The target was an ArnR1-like winged helix-turn-helix domain-containing protein from the TACK group, or possibly one domain of it: MKYRSRTDITAQILEAANGGVTKTKIMYKAFLSYAQLKEYLTVLVENKLLEYIEGEQIYKTTDKGNRFLKIYNQIGEYVAPDLEK

The starting binder was a nanobody of 118 residues: QVKLEESGGGLVQAGGSLRLSCAASGSISSANAVGWFRQAPGKEREFVADIILVGGKTYYADSVKGRFTIYRDNYKNTVYLQMNSLKPEDTAVYYCNALNLQLFDDYWGQGTQVTVSS

Modelled complex:
Amino acid sequence: MKYRSRTDITAQILEAANGGVTKTKIMYKAFLSYAQLKEYLTVLVENKLLEYIEGEQIYKTTDKGNRFLKIYNQIGEYVAPDLEK
Amino acid sequence: QVKLEESGGGLVQAGGSLRLSCAASGSISSANAVGWFRQAPGKEREFVADIILVGGKTYYADSVKGRFTIYRDNYKNTVYLQMNSLKPEDTAVYYCNALNLQLFDDYWGQGTQVTVSS
């Protein structure tokens, strides 16, 4: 895929962080630059899709984040996926 | 942008029923899902029920399954929560929430108080 939407990137981060993972592992699994990583982690934690567990320095997908994934997957079955520009 | 307004809260005796309404001002079709959450004093907000606007699929927290029903009225741009067999533990402020995947964001109503007396 030449381009990923913000929603696609978010879903990949939330899938990667299910069960709790480090930011470095998120960066690799979701194919992010460091700048993208910082931006998305900030936004997703602010919107409570992702939770930062300071004592363990991991990010964990919240129940809200799993709600996002559930809805994302349901809609993906019915929507044409051409996100290319 | 969707703006949400909850109504239908109040005082009810245990075993009673209430119906909460979540009226959207603006197009509810810009949201992907609408749900209900609740927060009791001193506790974190917890999920209650969800409806996915495409297809109408619903989901419930285990604590309310069989007692609560979420449904929508597309004509009135409104989502309802029918609450039956209410228990004192259901006492909380109930919030409507609309989730928009494209914005990474959700929109909250201001809440409606539900109080269940024993």

Both chains are numbered sequentially, without an antibody numbering scheme. Binding was never measured, and all structures and outcomes here are computed predictions.

The site was mostly helical. Along one stretch of the target, hydrophobic F68, I71, Y72 and I75 lay among charged and polar residues such as K64, R67, Q74 and E77. T7, T10, V43, L44, N47 and the loop residue L49 extended this surface. Each round mutated the best binder so far, called the template.

Round 1 made L99F in CDR3, where the leucine rested against target R67. Against the starting template, the mutation was predicted to give a better binder, and it was kept. The phenylalanine retained R67 and also reached target K64, F68 and I71, suggesting that the ring covered hydrophobic surface the leucine had left open.

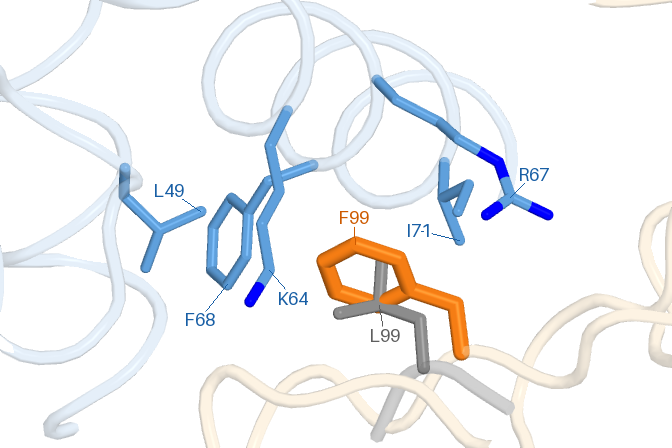
L99F is shown with the old side chain in gray, the new one in orange, and target L49, K64, R67, F68 and I71 in blue. In every panel, a dashed line is a polar contact in that particular model; the description keeps to bonds found in a majority of the models.

Round 2 made F104L in CDR3. The phenylalanine had touched target R6, T10, V43, L44, N47, L49 and F68. Predicted affinity stood above the template's, and the mutation was carried forward. Leucine touched only N47, L49 and F68, so the extent of contact did not explain the gain. The smaller side chain may have fitted more comfortably.

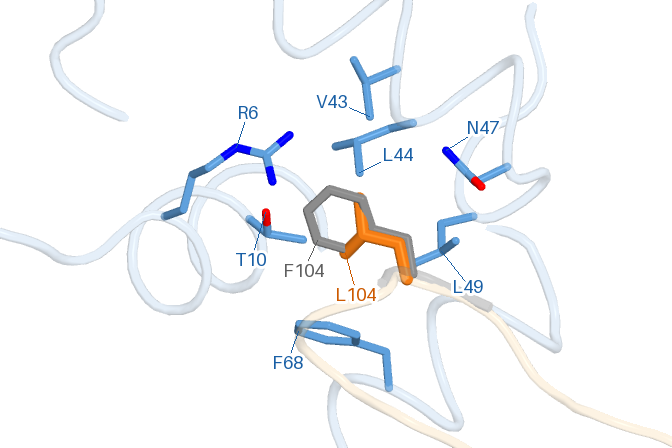
F104L is shown with target R6, T10, V43, L44, N47, L49 and F68.

Round 3 tried Q102E, at a CDR3 position with no lasting target contact. In the model it appeared neutral for binding, and the template stayed. The glutamate found no partner either, which probably left its charge with little to influence.

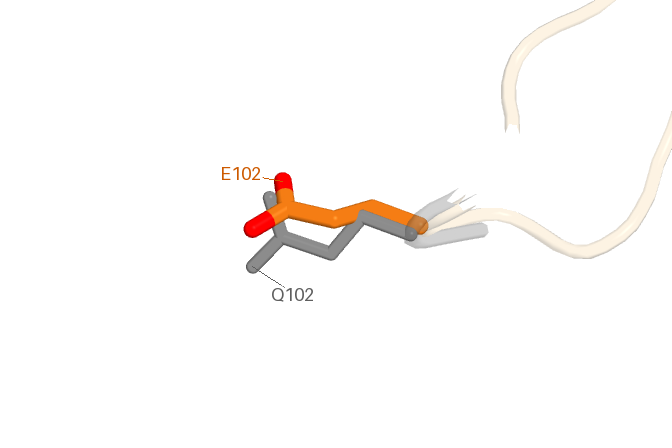
Q102E is shown, with no target residue near enough to draw.

Round 4 tried D106Y in CDR3, where the aspartate grazed target K64 and R67. The mutation was predicted to leave a far poorer binder and was dropped. Tyrosine made no consistent contact, and binder F99 lost touch with K64. A negative charge near these basic residues may have mattered more than the light contacts implied.

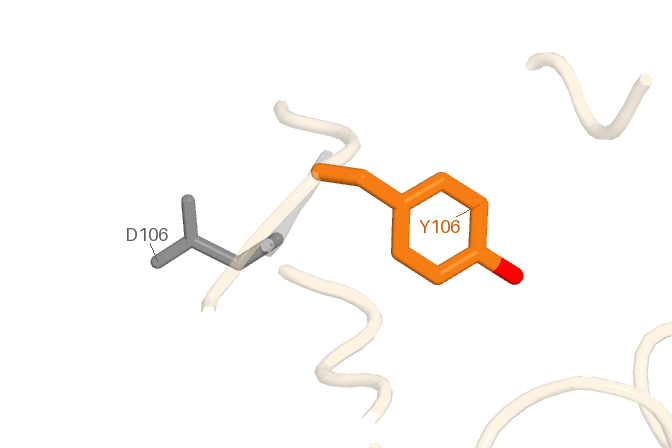
D106Y is shown with the old binder laid onto the new pose and no target residue near enough to draw.

Round 5 combined V54I+F99I. In CDR2, V54 had leaned on target Y78, while F99 spanned target K64, R67, F68 and I71. Computed affinity fell below the template's, and the pair was rejected. I54 only brushed Y78, I99 missed K64, and binder Y59 lost its contact with target K70. Removing the ring was a plausible cause, given round 1, but V54I could have contributed.

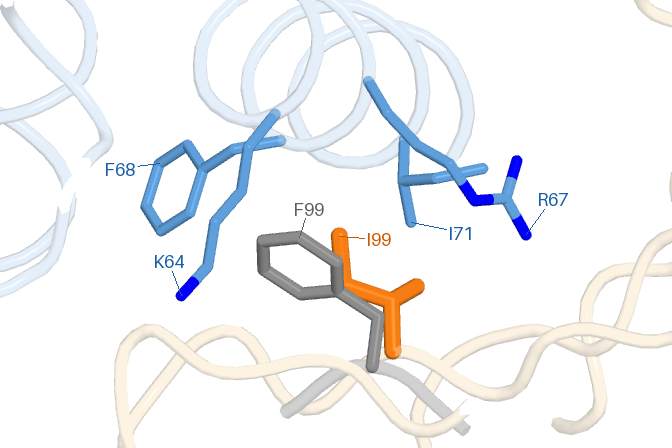
F99I is shown with target K64, R67, F68 and I71.

Round 6 tried A33Y+N97Q. A33 in CDR1 sat against target I71, and N97 in CDR3 hydrogen-bonded to target R67. The pair appeared to compromise modelled binding severely and was discarded. The variant could not be placed reliably on the target, so its contacts were unknown. Both side chains had grown, and either might have crowded the helix.

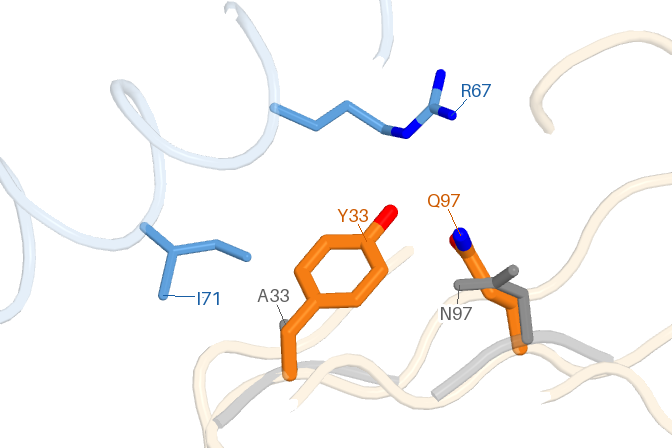
A33Y+N97Q is shown with target R67 and I71.

Round 7 made D50Y+V54Q in CDR2, where D50 formed a salt bridge with target R67 and V54 touched target Y78. Binding was predicted to be about unchanged, and the template stayed. Y50 lay against target I71, Q54 skimmed Y78, and binder N97 lost its hydrogen bond to R67. New salt bridges, from binder K57 to target E77 and binder D106 to R67, may have offset the losses.

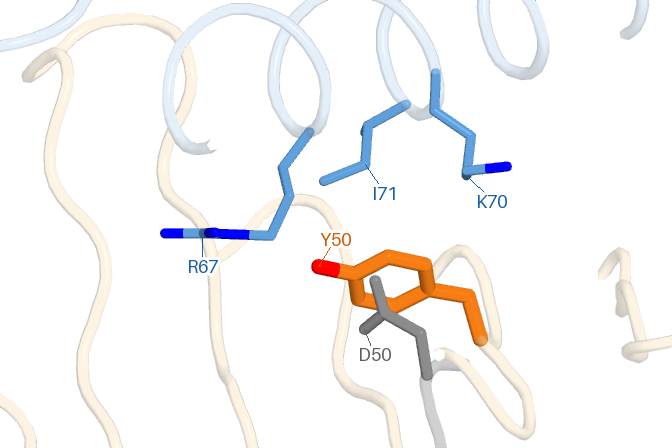
D50Y is shown with target R67, K70 and I71.

Round 8 tried N32F+A33E in CDR1, replacing residues that touched target I75 and I71, respectively. Predicted affinity stood far below the template's, and neither was kept. No dependable arrangement of the complex emerged. A carboxylate beside hydrophobic I71 could be costly, though the bulk added at position 32 might equally have been responsible.

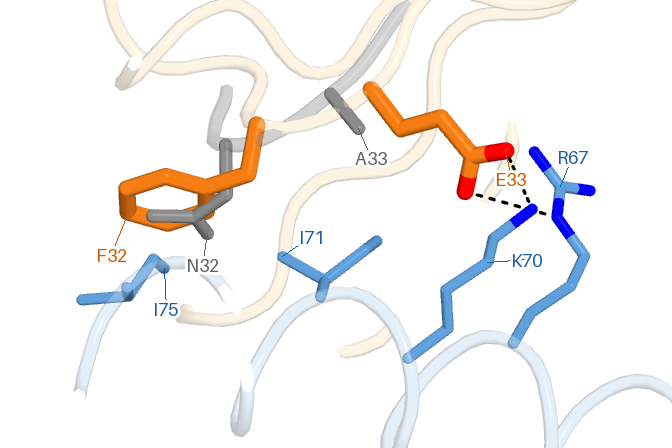
N32F+A33E is shown with target R67, K70, I71 and I75.

Round 9 made L101Y in CDR3, where the leucine nestled among target F68, I71 and Y72. In the model this appeared to damage binding badly, and the leucine stayed. The variant's position on the target was uncertain. Tyrosine may have been too large for the space, or its hydroxyl difficult to bury.

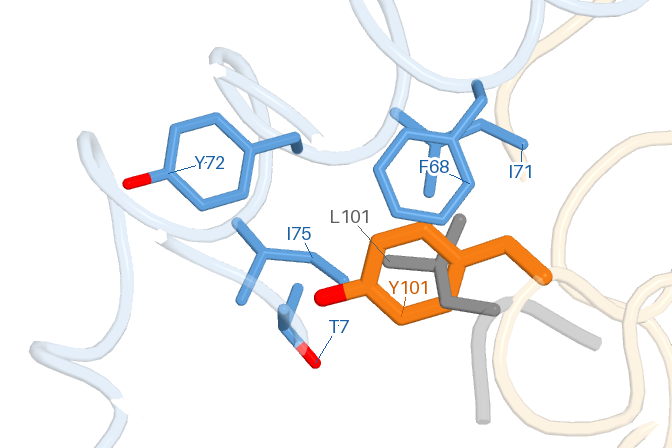
L101Y is shown with target T7, F68, I71, Y72 and I75.

Round 10 combined I52F+F99Y. I52 in CDR2 had contacted target I71 and Q74, and F99 lay across target K64, R67, F68 and I71. The pair was predicted to make a much poorer binder and was set aside. There was no trustworthy complex to inspect. Either the ring at 52 or the hydroxyl at 99 could have disturbed the fit around I71.

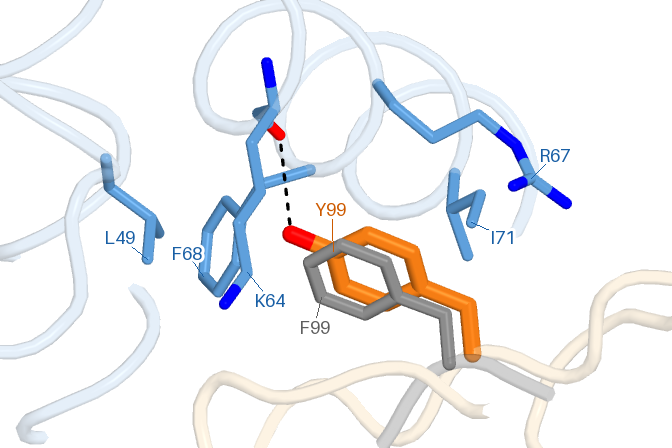
F99Y is shown with target L49, K64, R67, F68 and I71.

Round 11 tried G55E+L101F. G55 in CDR2 just reached target Y78, while L101 met target F68, I71 and Y72. Computed affinity lay far below that of the template, which was retained. Again the binder had no clear placement. Together with round 9, this suggested that position 101 disfavored an aromatic ring even without a hydroxyl, although G55E was not tested separately.

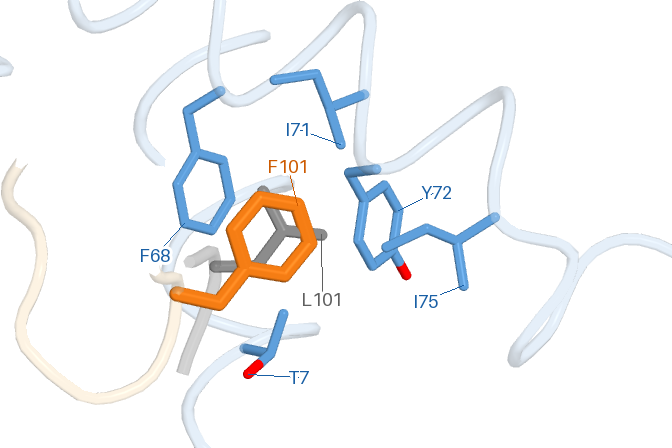
L101F is shown with target T7, F68, I71, Y72 and I75.

Round 12 made F99D, replacing the ring that contacted target K64, R67, F68 and I71. The mutation appeared to weaken predicted binding greatly and was rejected. No reliable contacts could be read. Despite the basic residues nearby, a short, charged side chain was probably a poor cover for F68 and I71.

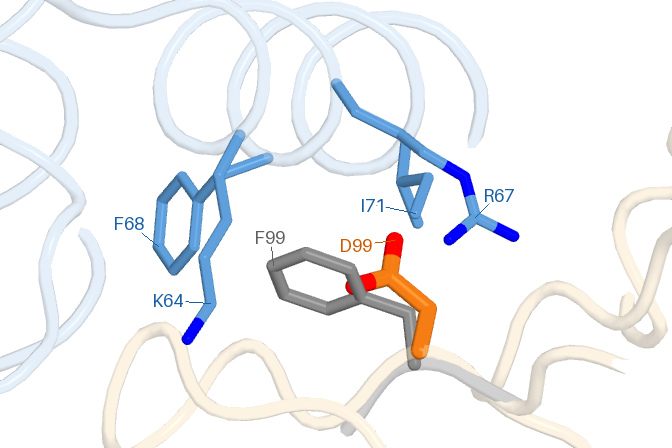
F99D is laid onto the earlier design's pose, beside target K64, R67, F68 and I71.

Round 13 tried I52K+G55N in CDR2, where I52 touched target I71 and Q74 and G55 grazed target Y78. The pair was predicted to give a better binder and entered the template. K52 hydrogen-bonded to Q74 and lay along both it and target I75, while N55 settled against Y78. Binder V54 shifted from Y78 to I75, and binder K57 gained a salt bridge with target E77. Lysine's long hydrocarbon stem and charged tip may have suited this mixed surface, but the credit belonged to the pair.

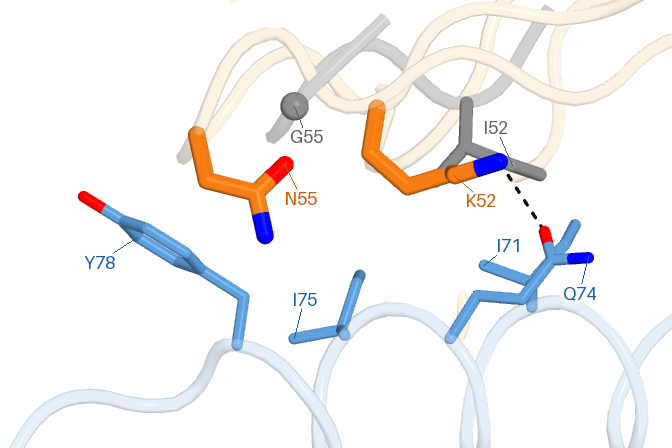
I52K+G55N is shown with target I71, Q74, I75 and Y78.

Round 14 combined A33K+D105N. A33 rested on target I71, and D105 in CDR3 formed a salt bridge with target K64. Expected affinity stood far below the template's, and the pair was dropped. The complex could not be modelled with confidence. As in rounds 6 and 8, lack of room at position 33 was a possible cause, but each time another mutation had come with it.

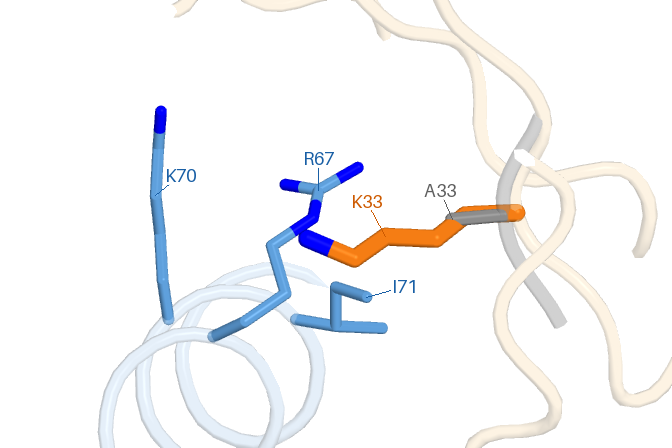
A33K is laid onto the earlier design's pose, beside target R67, K70 and I71.

Round 15 made L104D. The leucine now touched target L44, N47, L49 and F68, and its backbone hydrogen-bonded to target K64. The mutation appeared to compromise computed binding severely and was not kept. The variant took up no convincing position. Aspartate would probably have had to shed water in this largely hydrophobic patch, with little in return.

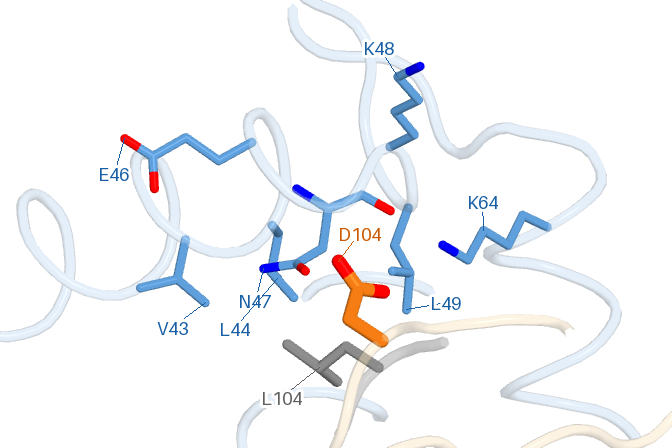
L104D is laid onto the earlier design's pose, with target residues including L44, N47, L49 and K64.

Round 16 tried Q102H+L104H. Q102 lightly touched target T7, and L104 occupied the patch formed by target L44, N47, L49 and F68. The pair was predicted to leave a poorer binder, and the template stayed. H102 still brushed T7. H104 kept N47, L49 and the backbone bond to target K64 and added a hydrogen bond to N47, but lost L44 and F68. The new polar bond apparently did not repay the lost hydrophobic contact, though Q102H may have played a part.

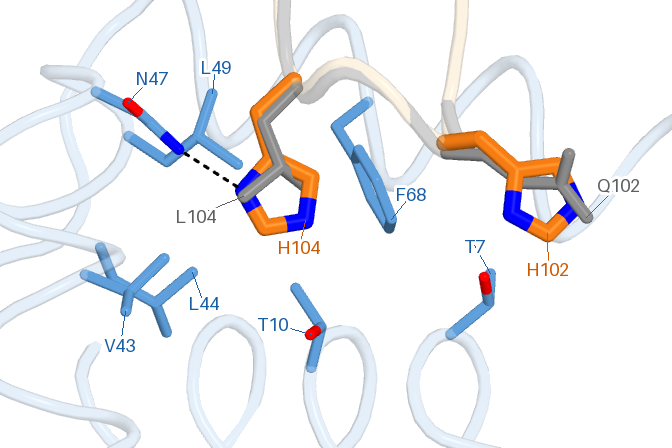
Q102H+L104H is shown with target residues including T7, L44, N47, L49 and F68.

Round 17 combined A31V+D105A. A31 in CDR1 had no persistent target contact, while D105 formed its salt bridge with target K64. Predicted affinity rose above the template's, and both mutations were carried forward. V31 also lacked a partner, and A105 only skimmed K64. Binder D106, however, now lay against K64 and formed a salt bridge with it, and binder D50 added close contact with target R67. Handing K64 to the neighboring aspartate may have helped, but neither mutation was isolated.

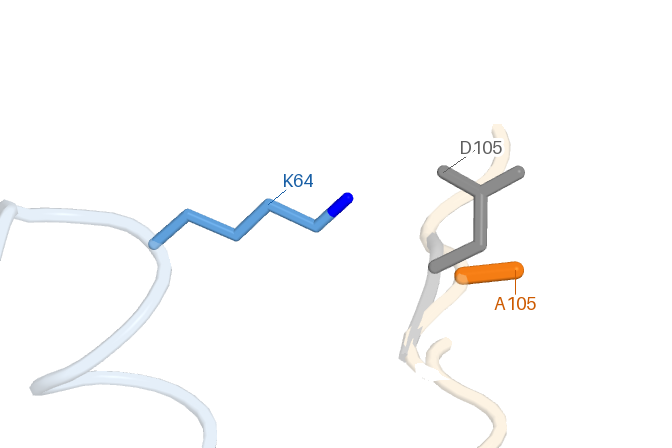
D105A is shown with target K64.

Round 18 made D50G, replacing the aspartate that rested against target R67 in a salt bridge. In the model this appeared to impair binding greatly, and D50 was retained. The binder could not be located with any certainty. Glycine offered neither charge nor side-chain surface, whereas the tyrosine of round 7 had supplied another contact, which might explain the difference.

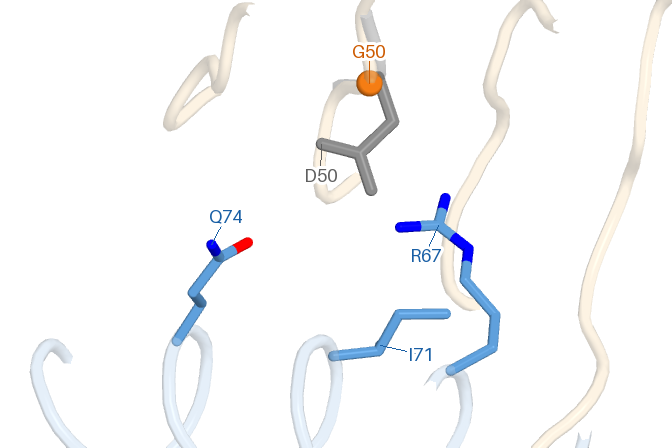
D50G is laid onto the earlier design's pose, beside target R67, I71 and Q74.

Round 19 tried L103E in CDR3, where the leucine made glancing contact with target N47. Binding was predicted to be essentially unchanged, and the template stayed. Glutamate touched N47 just as lightly, as might be expected at the edge of an interface.

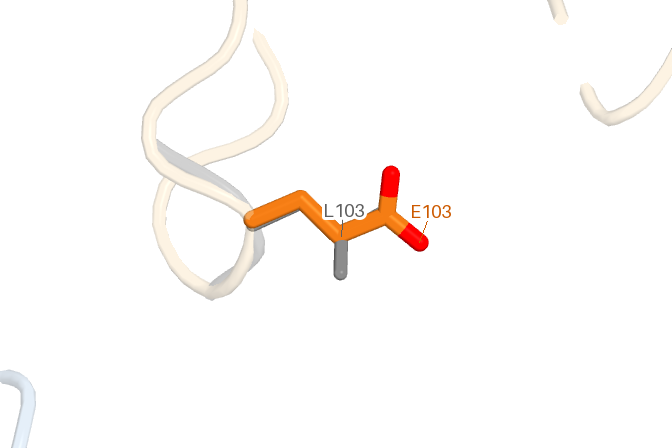
L103E is shown, with no target residue near enough to draw.

The best design overall was the template from round 17, carrying A31V+I52K+G55N+L99F+F104L+D105A. It was predicted to bind far better than the starting nanobody, with a confidently modelled interface. Its sequence was: QVKLEESGGGLVQAGGSLRLSCAASGSISSVNAVGWFRQAPGKEREFVADIKLVNGKTYYADSVKGRFTIYRDNYKNTVYLQMNSLKPEDTAVYYCNAFNLQLLADYWGQGTQVTVSS

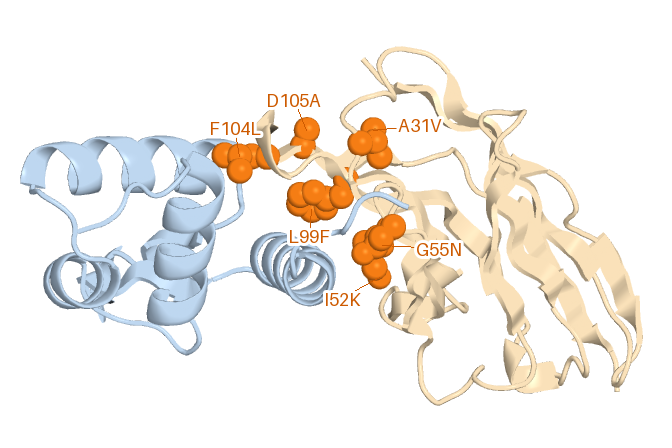
The whole final complex is shown with the target in pale blue, the binder in pale orange, and side chains that differ from the start as orange spheres.

Against this target, the predictions favored a hydrophobic center supplied by CDR3. Binder F99 lay across target K64, R67, F68 and I71, L101 met T7, F68, I71 and Y72, and L104 covered L44, N47, L49 and F68. Shape appeared to matter, since phenylalanine was preferred at 99 but leucine at 101 and 104. A small residue at binder position 33, against target I71, also seemed best, although that evidence came only from paired mutations.

Around this center, the predictions favored complementary polar partners: binder D50 with target R67, D106 with K64, K57 with E77, and K52, introduced together with N55, with Q74. Binder positions 102 and 103 each tolerated glutamate. The changes to avoid, according to the predictions, were aspartate at 99 or 104, tyrosine and probably phenylalanine at 101, glycine at 50, and tyrosine at 106.